Designing a minibinder against a pilus assembly protein

A cysteine in a beta strand is the landmark of this site on the target, a pilus assembly protein. The 86-residue starting binder lays its C-terminal tail over that cysteine, while helices 3 and 4 cover neighbouring strands and loops.

Target sequence: MVEHDFRYSLMNPQHTLTECRALVPGRYQVTGNGGSIRNNDVLVVTLKGSKDLSMRLTVETVRHLINPPGQWVAVASGPVFGELAIHTWNVNCDSCAKALSFEFAVDAKLGNKAEKPAATARIAELGWTTVGEKHLCPTCQEPA

Starting binder: PSIEEYLEIIRRLIEKASLESVEEYFKVVEELKKVAKSDEEKRYVLREIMQSLVDFMIKLQNDERLMKILFDAFMEVREENPYNPF

In silico complex, binder last:
Amino acid sequence: MVEHDFRYSLMNPQHTLTECRALVPGRYQVTGNGGSIRNNDVLVVTLKGSKDLSMRLTVETVRHLINPPGQWVAVASGPVFGELAIHTWNVNCDSCAKALSFEFAVDAKLGNKAEKPAATARIAELGWTTVGEKHLCPTCQEPA
Amino acid sequence: PSIEEYLEIIRRLIEKASLESVEEYFKVVEELKKVAKSDEEKRYVLREIMQSLVDFMIKLQNDERLMKILFDAFMEVREENPYNPF
């Protein structure tokens, strides 16, 4: 299993996605360029409407095209995309007051109750520690 | 002209790889979007436009200004594409 970074970048146009179509909720037909994509590999893609959020799609099947060379078409599975709500929250380190502004996504059908668990998970992904209502940045959580 | 005739024109503009061909390319892209009638045609055209922007950027990768123009256009098409959730 290999992770492939298909987040869009000015620096690497030969490694990009050009189509993603939902076949059913959670399964997508994906067209892209670049990489040696194989079954069970992971595609890391940017969520539309976000700068920082990504999704992980697991490749079920892939067909590499001869013409144009380097293009491929895959079927991949992942989270249900079309009902995600993207939020931006802010927290401060309770030790040094360093600010963190971050995005997170929740299934819009789950309502406001899903927001805090998703935000807490995102804070942890960014290297911050959360205990109850308090947050510590990566620098302040190191005792030495 | 048909969708495929516009795509052939686009391919030739990419081969010319000049400022003038980039300017003409954007005009052709706008006409191509108008030709697609069905949802399937619109999805196909948007995918092909995104692919042509990738091909153009690769062709012009040593021209930082034109690369930036093409990349910005790519991101705009992606944001406006209702058939692509990513």

All structures and outcomes here are computed, from an assessment of the modelled interface, rather than measured. Every edit is to the binder, and each design is built on and compared with the working design, the best so far.

1. What does Y83H do in the binder's tail? Prediction: binding is essentially unchanged. Tyrosine and histidine both only graze target C20 and R21, so there seems little to gain or lose. The starting binder remains the working design.

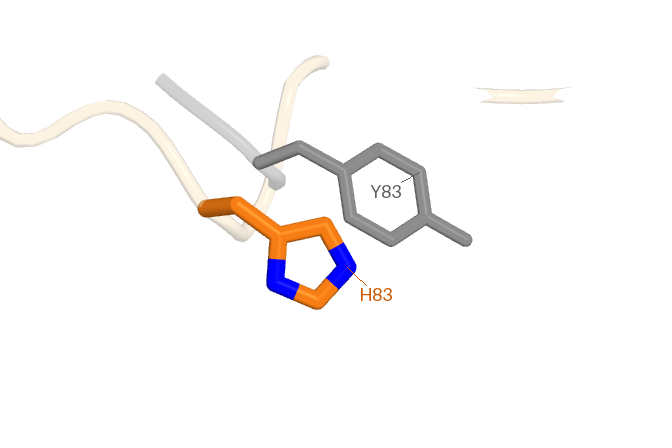
Y83H, with no target residue near enough to draw; close-ups show old side chains in gray, new ones in orange and target residues in blue. Each close-up shows one of several predicted models, with close polar atoms joined by dashes; some don't hold up in repeat predictions, and the text doesn't count them.

2. How does M50S+F71W+R78Q, across helices 3 and 4, fare? Prediction: it comes out about level and is not kept. Serine still touches target T18, and tryptophan meets target L10 and M11 instead of S9 and L10. Glutamine retains contact with target Y8 and a backbone hydrogen bond to K48, but loses the packing on K48 and the bond to T46. Gains and losses may offset each other.

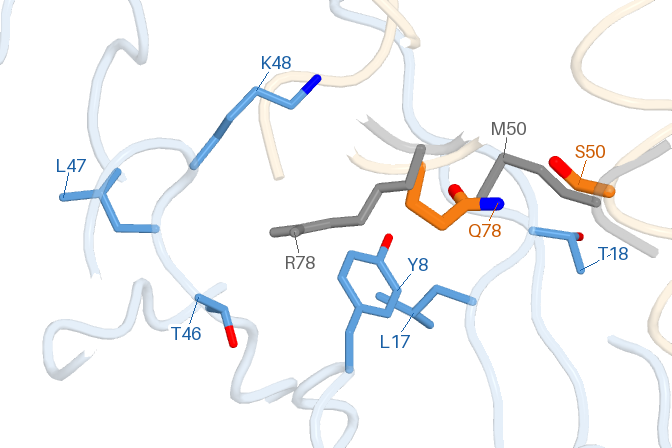
R78Q and M50S beside target Y8, T18, T46 and K48.

3. Does E80Q, in helix 4, make a difference? Prediction: no appreciable one, and it is dropped. Neither side chain has a steady partner on the target, although binder N84 stops packing on target C20.

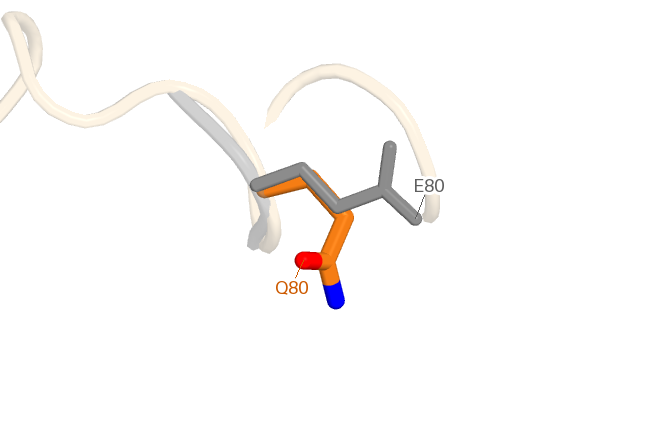
E80Q, with no target residue in drawing range.

4. What follows from I58Q in helix 3? Prediction: binding is reduced. Isoleucine rests against target P13 and Q14, whereas the glutamine variant cannot be placed reliably. A polar amide probably suits the nonpolar proline ring less well, and I58 stays.

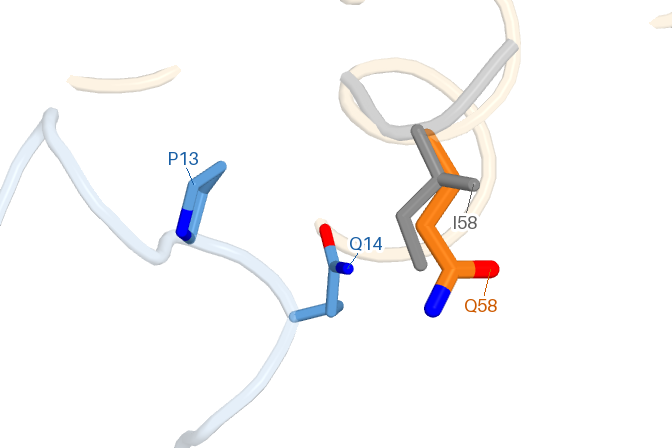
I58Q beside target P13 and Q14.

5. Where does R43K+F71Y+N81K, in helix 3, helix 4 and the tail, land? Prediction: behind the working design. Originally R43 lies against target R21, F71 covers target S9 and L10, and N81 bonds through its backbone to target K48. The variant's placement is uncertain, and this design alone cannot single out a cause.

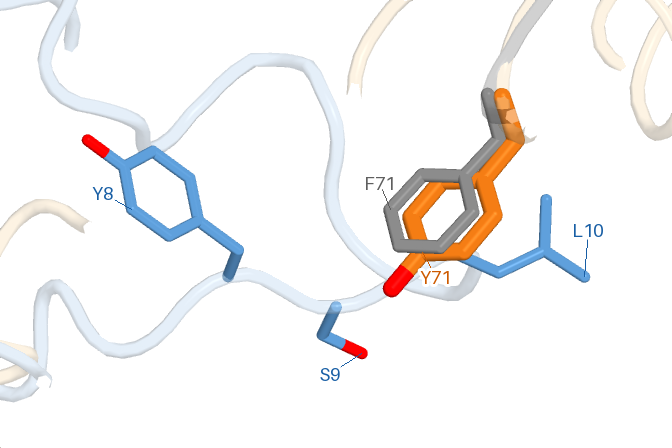
F71Y near target Y8, S9 and L10, with the variant laid onto the earlier pose.

6. What about E40D in helix 3? Prediction: binding stays about the same. Glutamate merely brushes target R21, and the shorter aspartate has no steady contact. That touch appears dispensable, but the edit is not adopted.

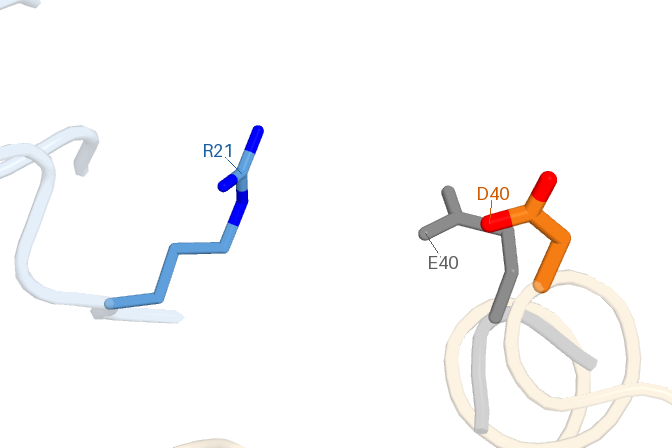
E40D near target R21.

7. How does R43K in helix 3 do alone? Prediction: it comes out behind. Arginine packs against target R21 despite their like charges, while lysine leaves no dependable model of the complex. Both are positive, so shape may matter: flat guanidinium groups can stack in a way lysine cannot copy. This edit could also account for design 5.

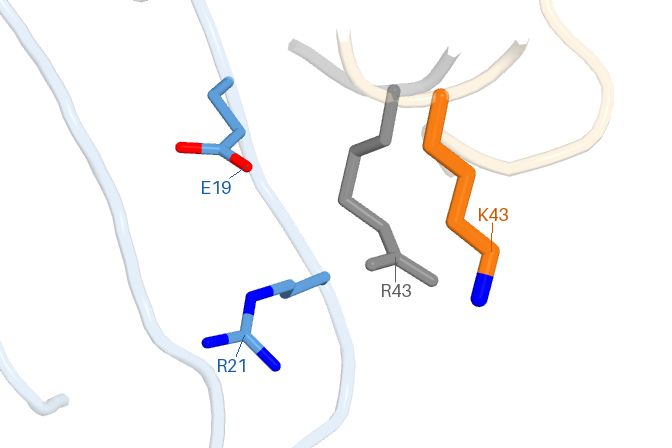
R43K beside target E19 and R21.

8. What is the effect of P85V in the tail? Prediction: binding is improved, and this becomes the working design. Proline hardly reaches target C20 and K48. Valine forms a backbone-to-backbone hydrogen bond with C20 and packs on target Y28, while binder N84 gains contact with target E19. Unlike proline, valine has a backbone NH and favors an extended shape, which likely helps the tail pair with the strand.

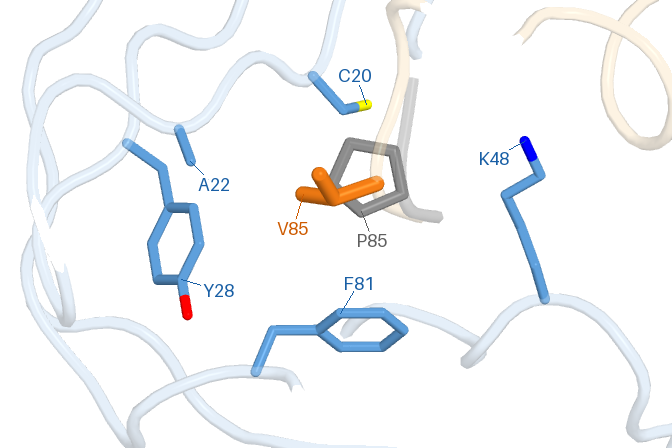
P85V among target C20, Y28 and K48.

9. How does M67E+F71Y+R78Y, all in helix 4, compare? Prediction: it falls far behind. In the working design M67 touches target P13, F71 covers target Y8, S9 and L10, and R78 packs on target Y8 and K48 and bonds to the T46 backbone. The variant has no trustworthy placement. A charge beside proline or the lost arginine could be responsible, but neither is isolated.

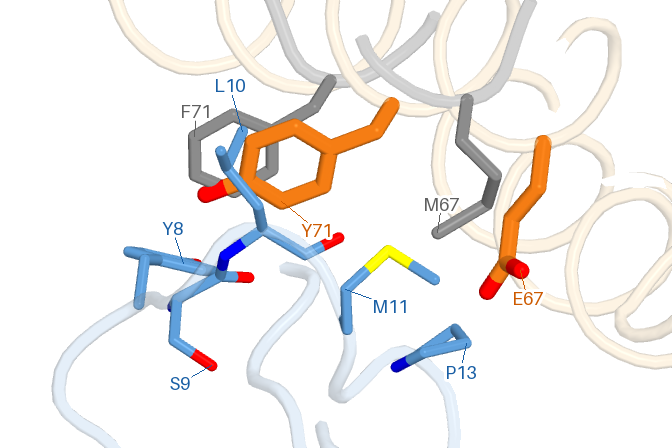
F71Y and M67E near target Y8, S9, L10 and P13.

10. Does E79N, in helix 4, shift the result? Prediction: binding is effectively unchanged. E79 packs on target K48, bonds to it through its own backbone, and also bonds to the target G49 backbone. Asparagine only skims K48, so these contacts seem to add little. The working design stands.

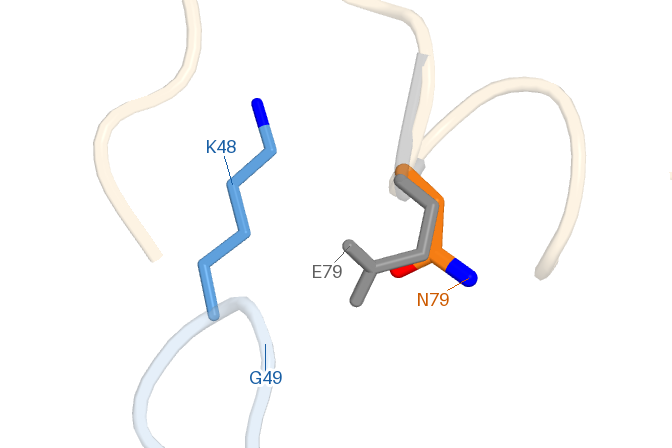
E79N beside target K48 and G49.

11. What comes of K33L+F71Y+F86A, in helix 2, helix 4 and the tail? Prediction: binding is greatly improved, and all three edits carry forward. Position 33 has no steady target contact either way. Y71 keeps only target L10, and A86 keeps target C20 and V45 while giving up Y28, M55 and L57. Binder V85 gains packing on C20 and a backbone pairing with target K48, which binder E79 lets go. A smaller final residue may let the tail settle closer, though no edit can be credited alone.

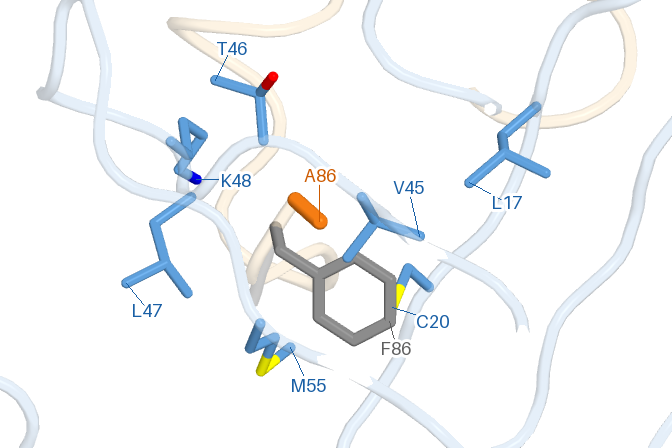
F86A among target C20, V45, K48 and M55.

12. What happens with V35L+L60Y+V77I, in helices 2, 3 and 4? Prediction: it comes out roughly even and is set aside. None of these positions steadily touches the target before or after, and the fold apparently accommodates the changes.

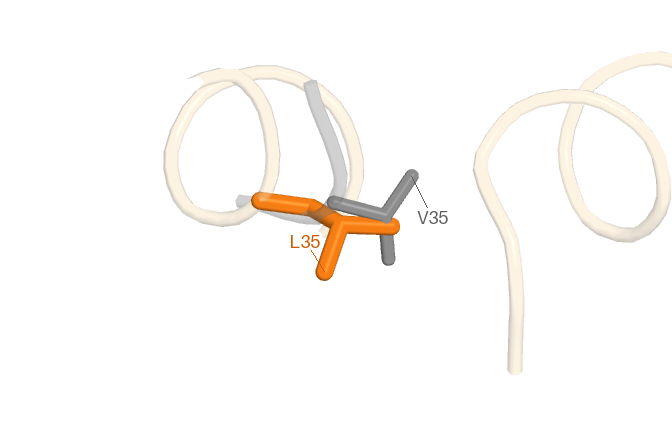
V35L, with no target residue close enough to show.

13. How does V54F+M67F+E79D, across helices 3 and 4, turn out? Prediction: binding is sharply reduced. Beforehand V54 sits on target P13 and T16, M67 grazes P13, and E79 bonds to the target G49 backbone. The variant finds no convincing position. New aromatic rings could crowd the area around P13, but their effects cannot be separated from that of E79D.

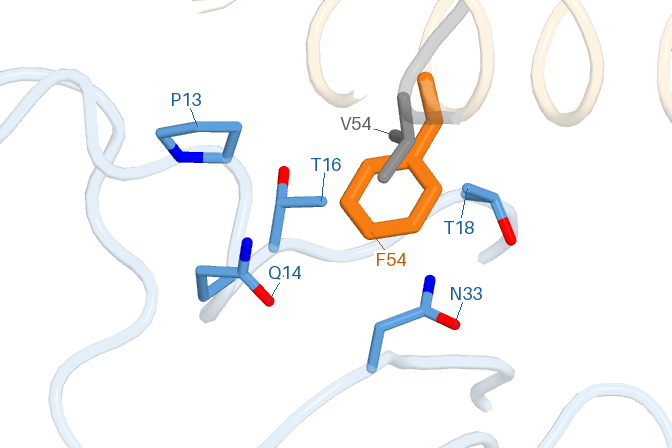
V54F near target P13, Q14, T16 and T18.

14. What does K37G do in the loop before helix 3? Prediction: it finishes far behind. K37 has no steady target contact, yet the glycine variant's placement is unreliable. Contacts do not explain this; glycine may loosen the loop that positions the helix.

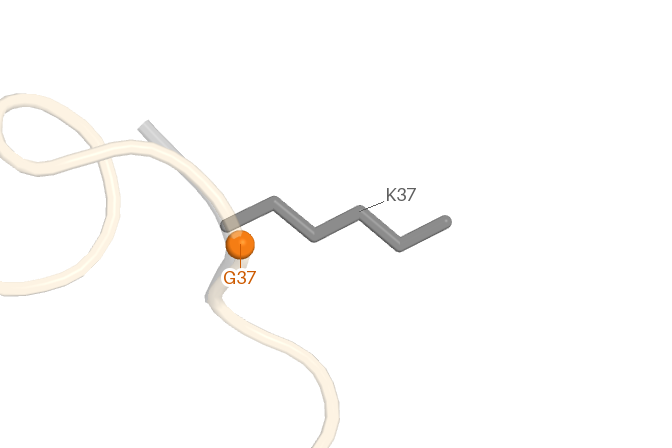
K37G laid onto the earlier pose, with no target residue near enough to draw.

15. And Q61T, in the loop after helix 3? Prediction: binding drops steeply. Glutamine hydrogen-bonds to target Q14, while with threonine the binding arrangement is unresolved. The shorter, branched side chain may be unable to reach that partner.

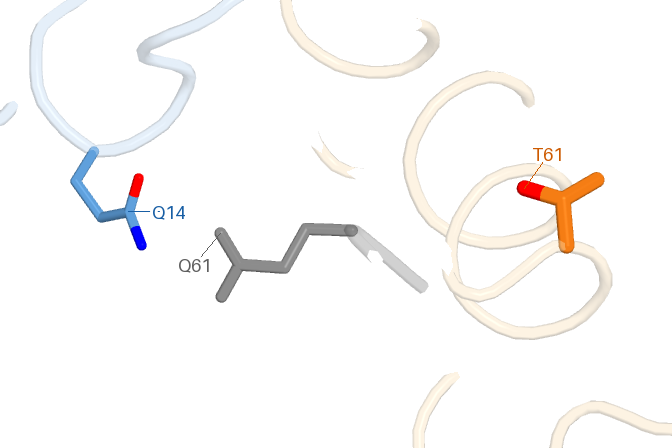
Q61T near target Q14, with the variant laid onto the earlier pose.

16. What results from Q51Y in helix 3? Prediction: a large reduction in binding. Glutamine packs on target T18 and hydrogen-bonds to target N33. No reliable complex emerges with tyrosine, whose rigid ring probably cannot reproduce that fit.

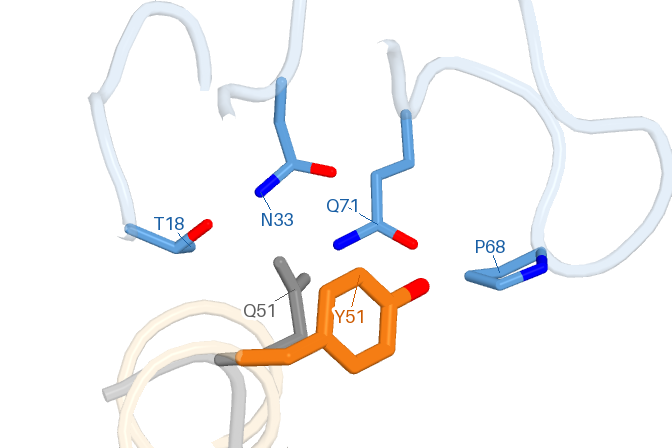
Q51Y beside target T18, N33 and Q71.

17. Where does Q51N+M57Y+I58V, all in helix 3, finish? Prediction: far behind. The original residues engage target T18, N33, P13 and Q14, but the variant sits elsewhere. N51 grazes target V24 and R27, Y57 bonds to target Q29 and touches V75, and V58 meets target T61 and V75. Together the edits seem to spoil the match to the original site.

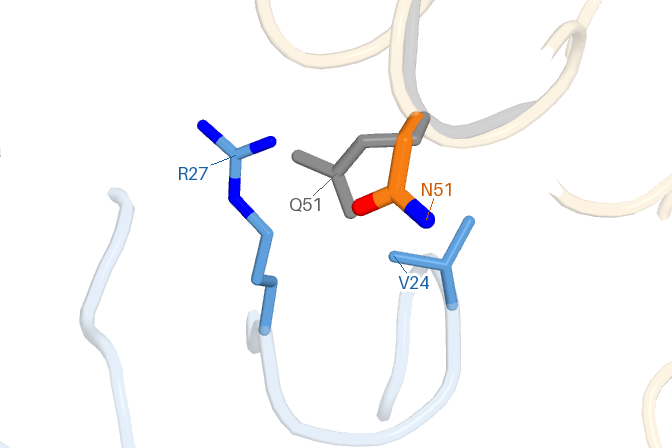
Q51N near target V24 and R27, with the old binder laid onto the new pose.

18. How does V85A in the tail perform? Prediction: binding is reduced. Alanine preserves the backbone pairing with target C20 and K48 and still touches target Y28, but no longer packs on C20. Valine's branched side chain therefore appears to contribute beyond the backbone bonds.

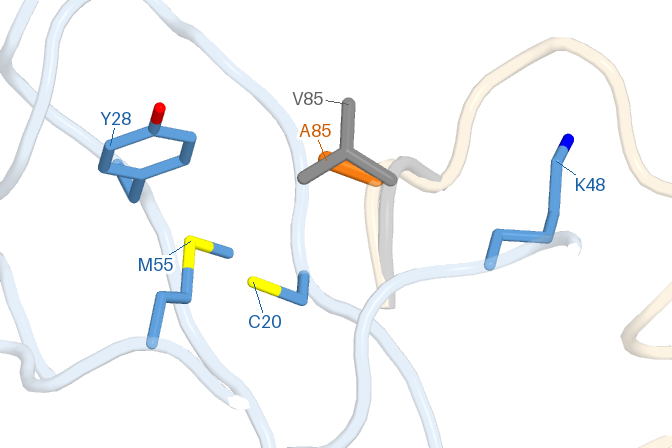
V85A among target C20, Y28 and K48.

19. What does N81S+N84S+V85P do to the tail? Prediction: binding is greatly reduced. S81 keeps the backbone bond to target K48. S84 loses asparagine's packing on target E19 and C20 and its bonds to C20 and K48. P85 touches target C20 and F81 but makes no backbone pairing, and binder A86 leaves C20. This fits the inference from design 8, although proline is not the only change.

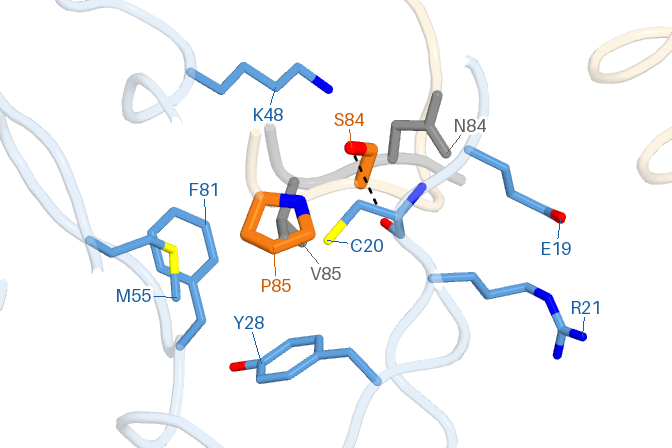
V85P and N84S near target E19, C20, Y28 and K48.

Design 11 is the best overall. It carries K33L+F71Y+P85V+F86A and comes out far ahead of the start in the prediction, with a confidently modelled interface.

Final binder: PSIEEYLEIIRRLIEKASLESVEEYFKVVEELLKVAKSDEEKRYVLREIMQSLVDFMIKLQNDERLMKILYDAFMEVREENPYNVA

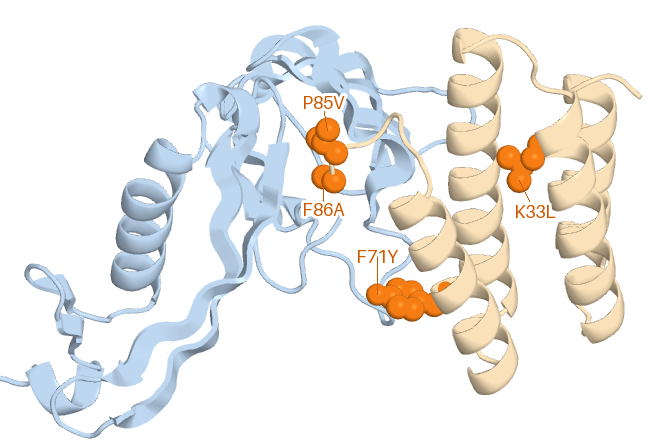
The final complex, with the target in pale blue, the binder in pale orange and side chains that differ from the start as orange spheres.

For this target, the predictions favor a tail that pairs its backbone with target C20 and K48. Binder position 85 does best with valine, which offers both a backbone NH and nonpolar packing on target C20 and Y28. N84 adds hydrogen bonds beside it, and a small A86 fits, though its benefit is seen only in combination.

Along binder helix 3, they favor arginine at 43 against target R21, glutamine at 51 for target T18 and N33, and nonpolar isoleucine at 58 by target P13, followed by Q61 reaching target Q14. Compact V54 and M57 also cover P13, and R47 forms a salt bridge with target E19, though none of these is tested alone. In helix 4, binder Y71 meets target L10, while F74, M75 and R78 cover target Y8.

The predictions argue against proline or alanine at binder position 85, lysine at 43, tyrosine at 51, glutamine at 58, threonine at 61 and glycine at 37, even though that last position has no steady contact with the target.